Target, small ribosomal subunit protein bS6 from Verrucomicrobiota: MKTRNYSATIVIDPSGSEGSSNEMIPKLTEAIAQSDGEVNKVVELGQHDFAYPIKKNFTKGTYLQFEITGSPDTPGKIKEKLRLEKKVDRILIECSN

Starting antibody Fv: VH: DVQLQESGPSLVKPSQTLSLTCSVTGDSITKNRWSWIRKFPGNRLEYMGFVSILSPPLYNPSLKSRISITRDTSKNQYYLDLNSVTTEDTATYYCANLEKAYWGQGTLVTVSA VL: DIVLTQSPATLSVTPGNSVSLSCRASQSIVSLLHWYQQKSHESPRLLIKYANILMSGIPSRFSGSGSGTDFTLSINSVETEDFGMYFCQQSVTALTTFGGGTKLEIK

A model of the two together, with the target as the first chain:
């Protein structure tokens, strides 16, 4: 099976007691690991206002970037594992090889 | 009930190759990263590198020309080869899965003439 | 390469007193900092993951704090079983690194 390198940008809701990077990074790292992915690097890109808020009370997000080695199925598995995670607003996964 | 057990010689002569085996029971080495780590007599830990199914092995740059980490999935074992050892390679060697917090008990390898 | 600098190198303490151990990273590691204890003739034991999450089975007198580049392991009311080496480890990159360690010893 071929391996792929991915860059996953995950935008989280910084609001509330559990919206911090400290609480979310462990959850996201575990979800990636359960999706046949290995996290090579994590970067907190910062907080930015949304140009197009999806929820009225969720107008800015914390942008986290994960560099991942995984299988061709890894992006779909990550999205499915995080589908019901309320603190995750957006997931953008790009293949880098 | 996951166990990691290091095995190999406790004494190696300078310029030889240090070869160790990690035998894993209770979990499969086909998942996650499986590492070698050593502790020097001054209590300093050094991460040596890992093997995984998804990527080629990755090594500490300080050891890159001398180190090889390989695996045999049919035996559920992975291996360390460290070439051209010197007395500065005397250390306790651990196999580990850092993601799961599994560590072997460690094996002391002395490099001496 | 991410360097973790632990201080002090040795910390002498009377049991019952509280201590703080420092780990500083050469660049931001967000919160991907983990603390290990290693007693003589034992393997390292993970105490705290992700800066402040206490592992199951670890006494509550241990706690961690910090983010970015400055991290602290605190031991409230040190017990005789707590003496030994303490290491920090970063996992923000695939090639992880350990700090140089702090030896906690009886005063």

The site combined a target helix, carrying N22, I25 and P26, with a strand region spanning E38 to E44. The heavy chain (HC) gathered around the acidic E38, while the light chain (LC) covered I25 and V42 and paired with the strand's backbone. Binder residues carry an HC or LC label, unlabelled residues are the target's, and numbering is sequential along each chain.

Structures and outcomes alike were computed: a prediction, not an assay, decided each comparison. Each candidate was built from and judged against the reference, the best design up to that point.

## Candidate 1

With LC S31->N in place, the binder was predicted to underperform the reference. This CDR-L1 serine had rested against N22 and hydrogen bonded to it. The variant could not be placed reliably, but the larger asparagine may have crowded the helix.

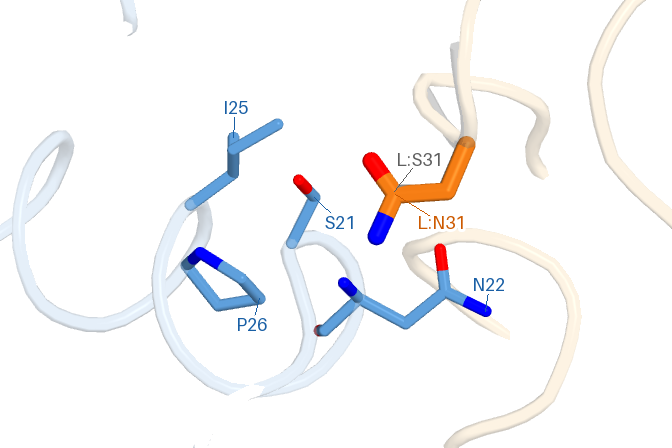
LC S31->N overlaid on the reference pose near N22 and I25, with the old side chain gray, the new one orange and target residues blue. Here and below, any dashes link polar atoms that lie close in one sampled model; only those that persist from model to model count as bonds in the text.

## Candidate 2

With LC S31->N and LC L32->K, predicted affinity fell. The leucine had lain against I25 and V42, a nonpolar patch ill suited to a charge. No dependable pose emerged, and since the asparagine had already hurt alone, the lysine's share was unclear.

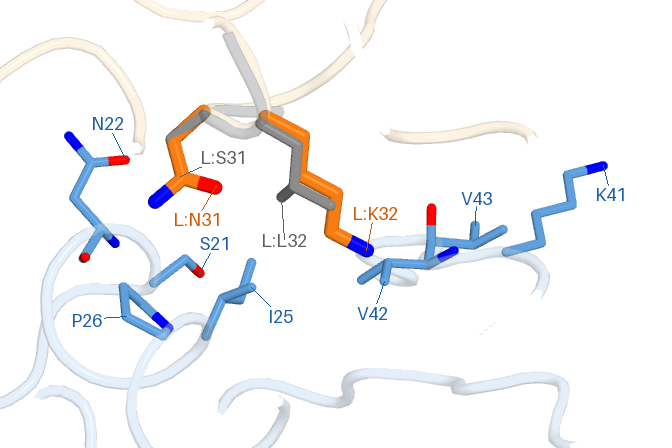
LC S31->N and LC L32->K overlaid on the reference pose near N22, I25 and V42.

## Candidate 3

As I read the prediction, HC I53->V with HC S55->Q was a gain for binding. In CDR-H2, the serine had only grazed E38 and T69, whereas the longer glutamine hydrogen bonded to E38 and N40 and leaned on T69. The isoleucine had made no lasting contact, and the valine merely brushed M1. The amide's reach seemed the likelier cause, though neither substitution was tried alone. Both were carried forward in the new reference.

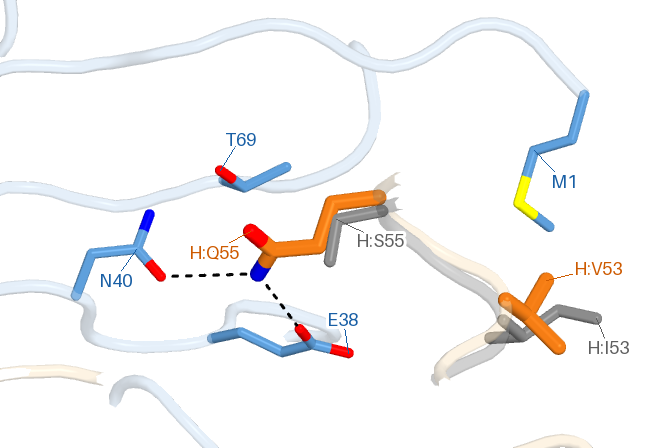
HC I53->V and HC S55->Q beside M1, E38, N40 and T69.

## Candidate 4

Under HC S52->H and LC L32->F, modelled binding was far worse. The serine had hydrogen bonded to E38, and the leucine had touched I25 and V42. Either ring might have been too bulky, but without a trustworthy pose or separate tests, the loss could not be assigned.

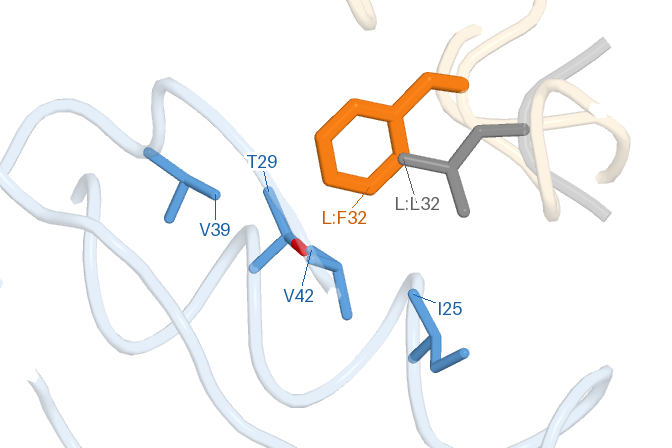
LC L32->F among I25, T29, V39 and V42.

## Candidate 5

With HC R33->E and LC S31->H in place, the binder fell far short of the reference in the prediction. The CDR-H1 arginine had formed a salt bridge with E38 and hydrogen bonds to N40 and the V39 backbone. Glutamate would probably repel E38 and could not donate those bonds, while histidine added bulk beside N22. These remained inferences, as the pose was uncertain.

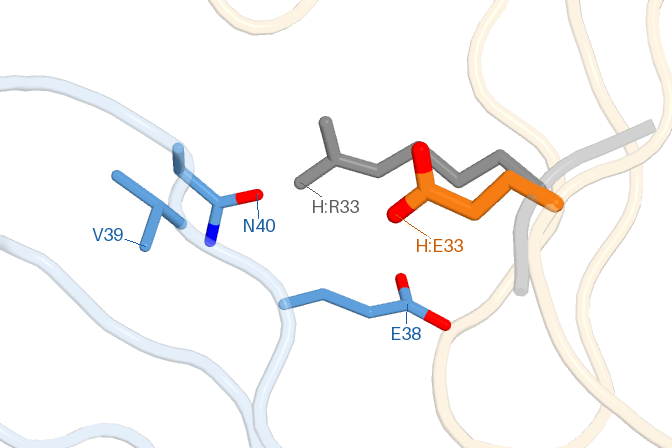
HC R33->E overlaid on the reference pose by E38, V39 and N40.

## Candidate 6

With HC S52->Q, computed affinity dropped. Glutamine lay against E38 without making the serine's hydrogen bond. The backbones of HC V53 and HC L54 gained bonds to E38, but HC R33 lost its salt bridge, and LC S31 its bond to N22. The longer side chain apparently rearranged the network around E38 at a net cost.

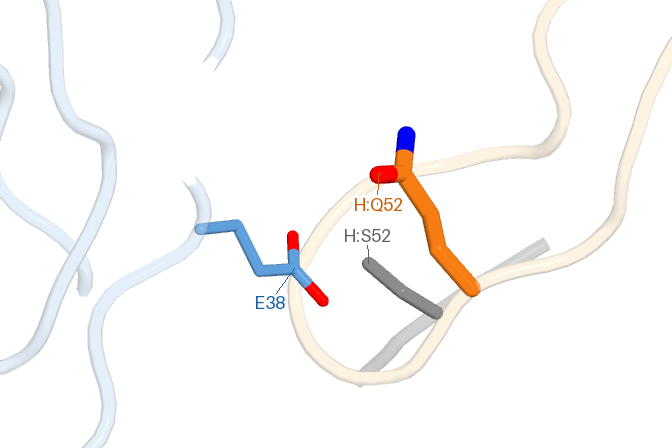
HC S52->Q next to E38.

## Candidate 7

The way I saw it, LC V92->E was a large loss for predicted binding. This CDR-L3 valine had paired backbone to backbone with V42 and nestled against it. No reliable pose was found. Glutamate offers the same backbone groups, so the likely trouble was its charge beside a nonpolar residue.

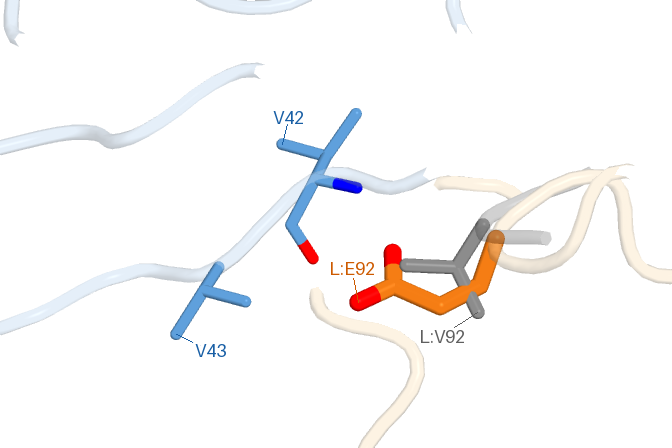
LC V92->E overlaid on the reference pose by V42 and V43.

## Candidate 8

Under HC R33->E and HC S52->D, binding was predicted to be much worse. Both original side chains had bonded to E38, and both replacements shared its negative charge. Repulsion was a plausible explanation, although the complex was too uncertain to show it.

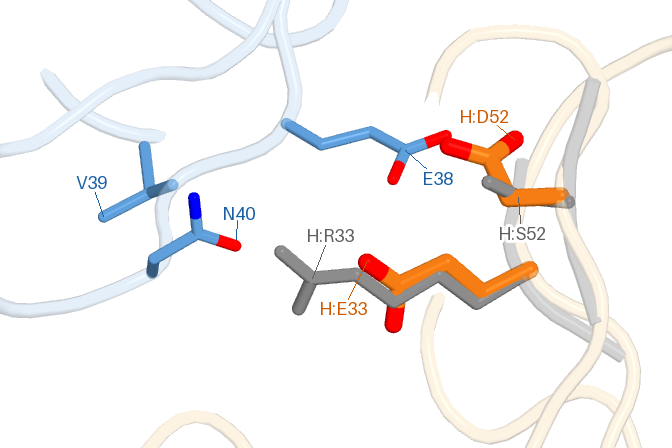
HC R33->E and HC S52->D overlaid on the reference pose by E38, V39 and N40.

## Candidate 9

With HC F50->W and HC L54->P in place, the modelled binder trailed the reference badly. The phenylalanine had only skimmed E38, while the leucine had covered M1, T3, G37 and E38. Proline may have distorted the loop, or tryptophan crowded it; no credible pose was available to distinguish these.

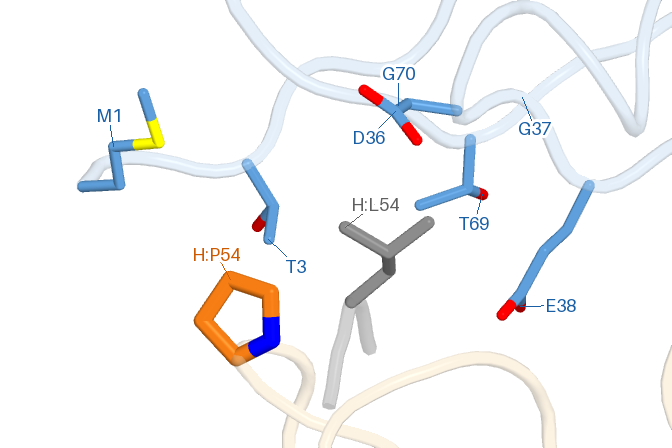
HC L54->P near M1, T3, G37 and E38.

## Candidate 10

With HC L54->N and HC Q55->N, expected affinity declined. HC N54 traded the leucine's broad packing for a hydrogen bond to the D36 backbone. HC N55 kept the glutamine's contacts and added a bond to T69, and LC T93 came against K41. Extra hydrogen bonds, which must compete with water, perhaps failed to repay the lost nonpolar contact.

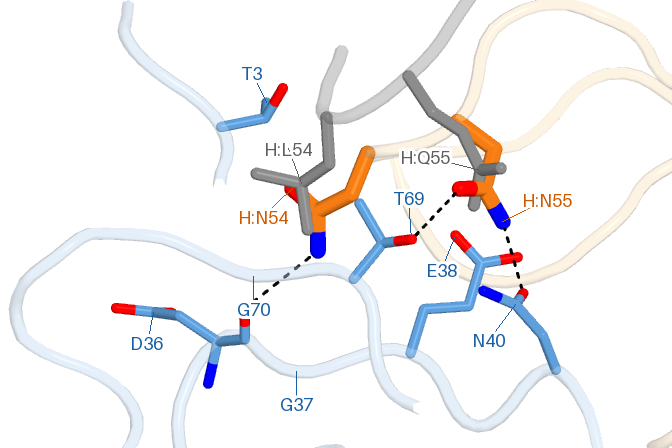
HC L54->N and HC Q55->N beside D36, E38, N40 and T69.

## Candidate 11

To my eye, HC S52->K was a heavy loss for computed binding. Lysine might look a natural partner for E38, yet the variant had no well-defined pose. As with glutamine, I suspect the side chain was too long for a spot where a small hydroxyl already reached the carboxylate.

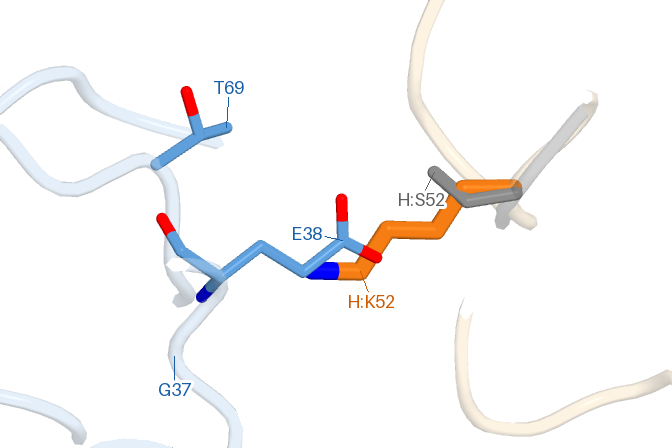
HC S52->K overlaid on the reference pose near G37, E38 and T69.

## Candidate 12

Under HC L54->F and LC Y50->F, predicted binding was worse. HC F54 kept M1 and E38 but exchanged T3 and G37 for D36, T69 and G70. Its backbone and that of HC V53 bonded to E38, while HC R33 stopped packing against that residue. LC F50 still met P26, as the tyrosine had. The contacts did not settle whether the shifted loop or the missing hydroxyl was responsible.

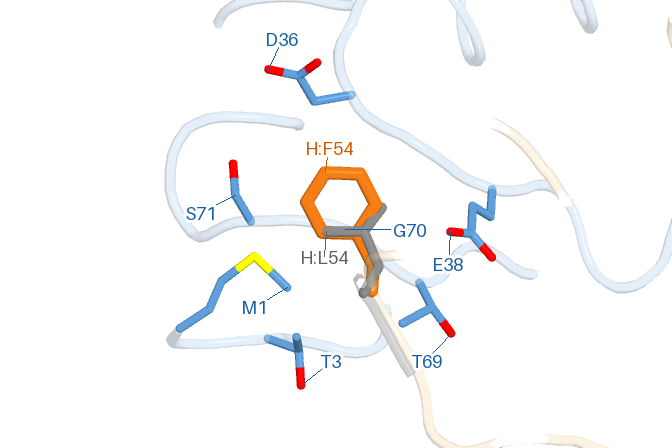
HC L54->F among M1, D36, E38, T69 and G70.

## Candidate 13

With LC L32->A in place, the binder roughly matched the reference in the prediction. Alanine gave up the leucine's contacts with I25 and V42, while LC Y50 gained contact with I25. Either the tyrosine compensated or the leucine had contributed little. The reference kept its leucine.

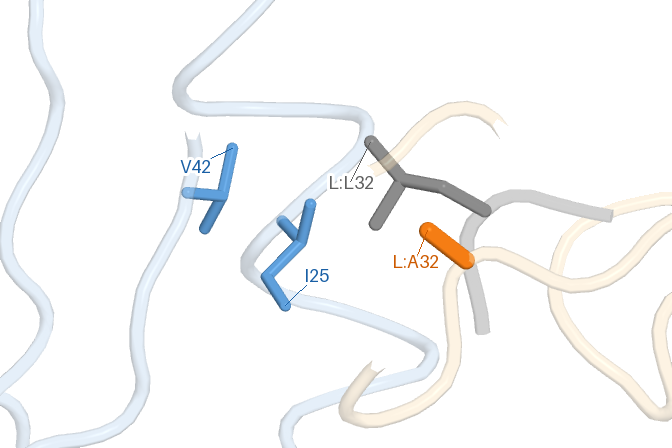
LC L32->A beside I25 and V42.

## Candidate 14

With HC L54->N and LC V92->H, modelled affinity fell steeply. Nonpolar side chains at separate patches, near M1 and at V42, both became polar, and the binder's placement was unresolved. This fitted the earlier losses at these positions without isolating either substitution.

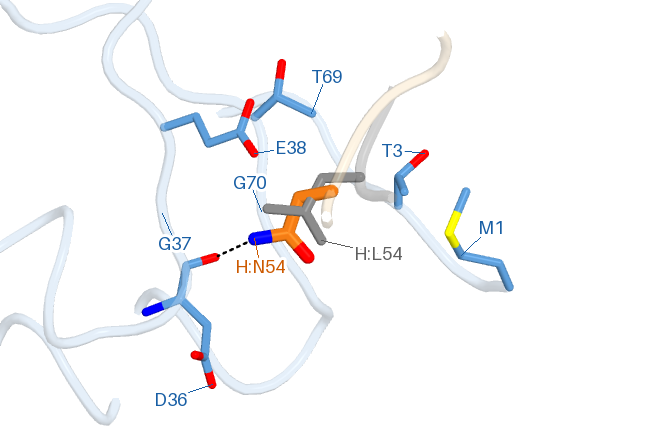
HC L54->N near M1, T3, D36 and E38.

## Candidate 15

In my reading, LC V30->L was a large gain for predicted binding. Valine had touched I25 and the charged E44, whereas leucine settled on I25 and V42, probably a better hydrophobic match. Elsewhere, LC Y50 gained packing and a hydrogen bond with E30, and HC L54 reached G70. LC S31 lost its bond to N22, suggesting that its small size mattered more than that bond. This candidate became the reference.

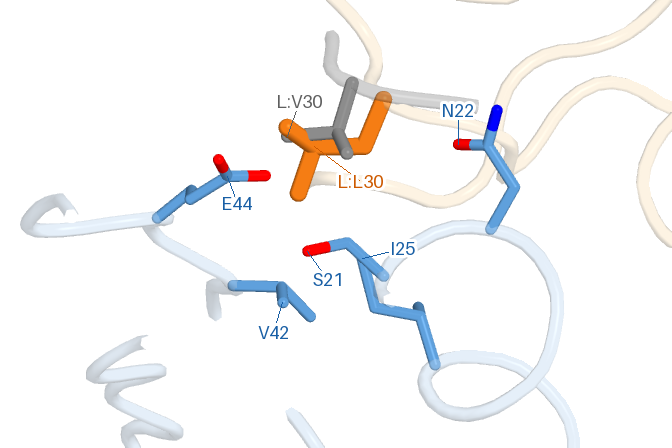
LC V30->L beside I25, V42 and E44.

## Candidate 16

Under LC S31->D and LC Y50->S, computed binding was far worse. The CDR-L2 tyrosine had stretched along P26, T29 and E30, a span serine could hardly cover, and aspartate brought bulk and charge to the contact with N22. With no convincing pose, either or both could have caused the loss.

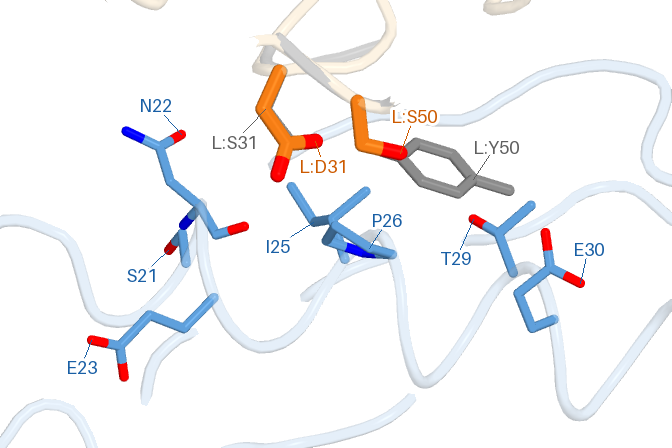
LC S31->D and LC Y50->S overlaid on the reference pose near N22, P26, T29 and E30.

## The final design and its lessons

The best design carried HC I53->V, HC S55->Q and LC V30->L, and was predicted to bind far better than the start, with a confidently modelled interface.

Final sequence: VH: DVQLQESGPSLVKPSQTLSLTCSVTGDSITKNRWSWIRKFPGNRLEYMGFVSVLQPPLYNPSLKSRISITRDTSKNQYYLDLNSVTTEDTATYYCANLEKAYWGQGTLVTVSA VL: DIVLTQSPATLSVTPGNSVSLSCRASQSILSLLHWYQQKSHESPRLLIKYANILMSGIPSRFSGSGSGTDFTLSINSVETEDFGMYFCQQSVTALTTFGGGTKLEIK

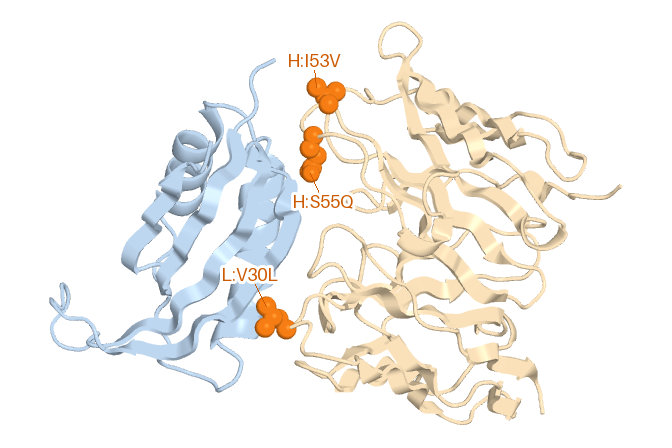
The whole final complex, with the target pale blue, the binder pale orange and side chains that differ from the start as orange spheres.

Around E38 and N40, the predictions favored hydrogen bond donors of suitable length: a positive arginine at HC 33, a small serine at HC 52 and glutamine at HC 55. Beside them, HC V53 and HC L54 supplied nonpolar packing, and HC K31 formed a salt bridge with D36.

At I25 and V42 they favored aliphatic side chains, leucine at LC 30 and valine at LC 92, with the backbones of LC V92 and LC A94 paired to the strand. Along the helix, the best design kept a small serine at LC 31 and tyrosine at LC 50, while LC 32 had tolerated alanine.

The predictions argued against larger residues at HC 52 or LC 31 and an acid at LC 92. Less directly, through paired substitutions, they also discouraged acids facing E38, replacing HC L54 and removing the LC Y50 ring.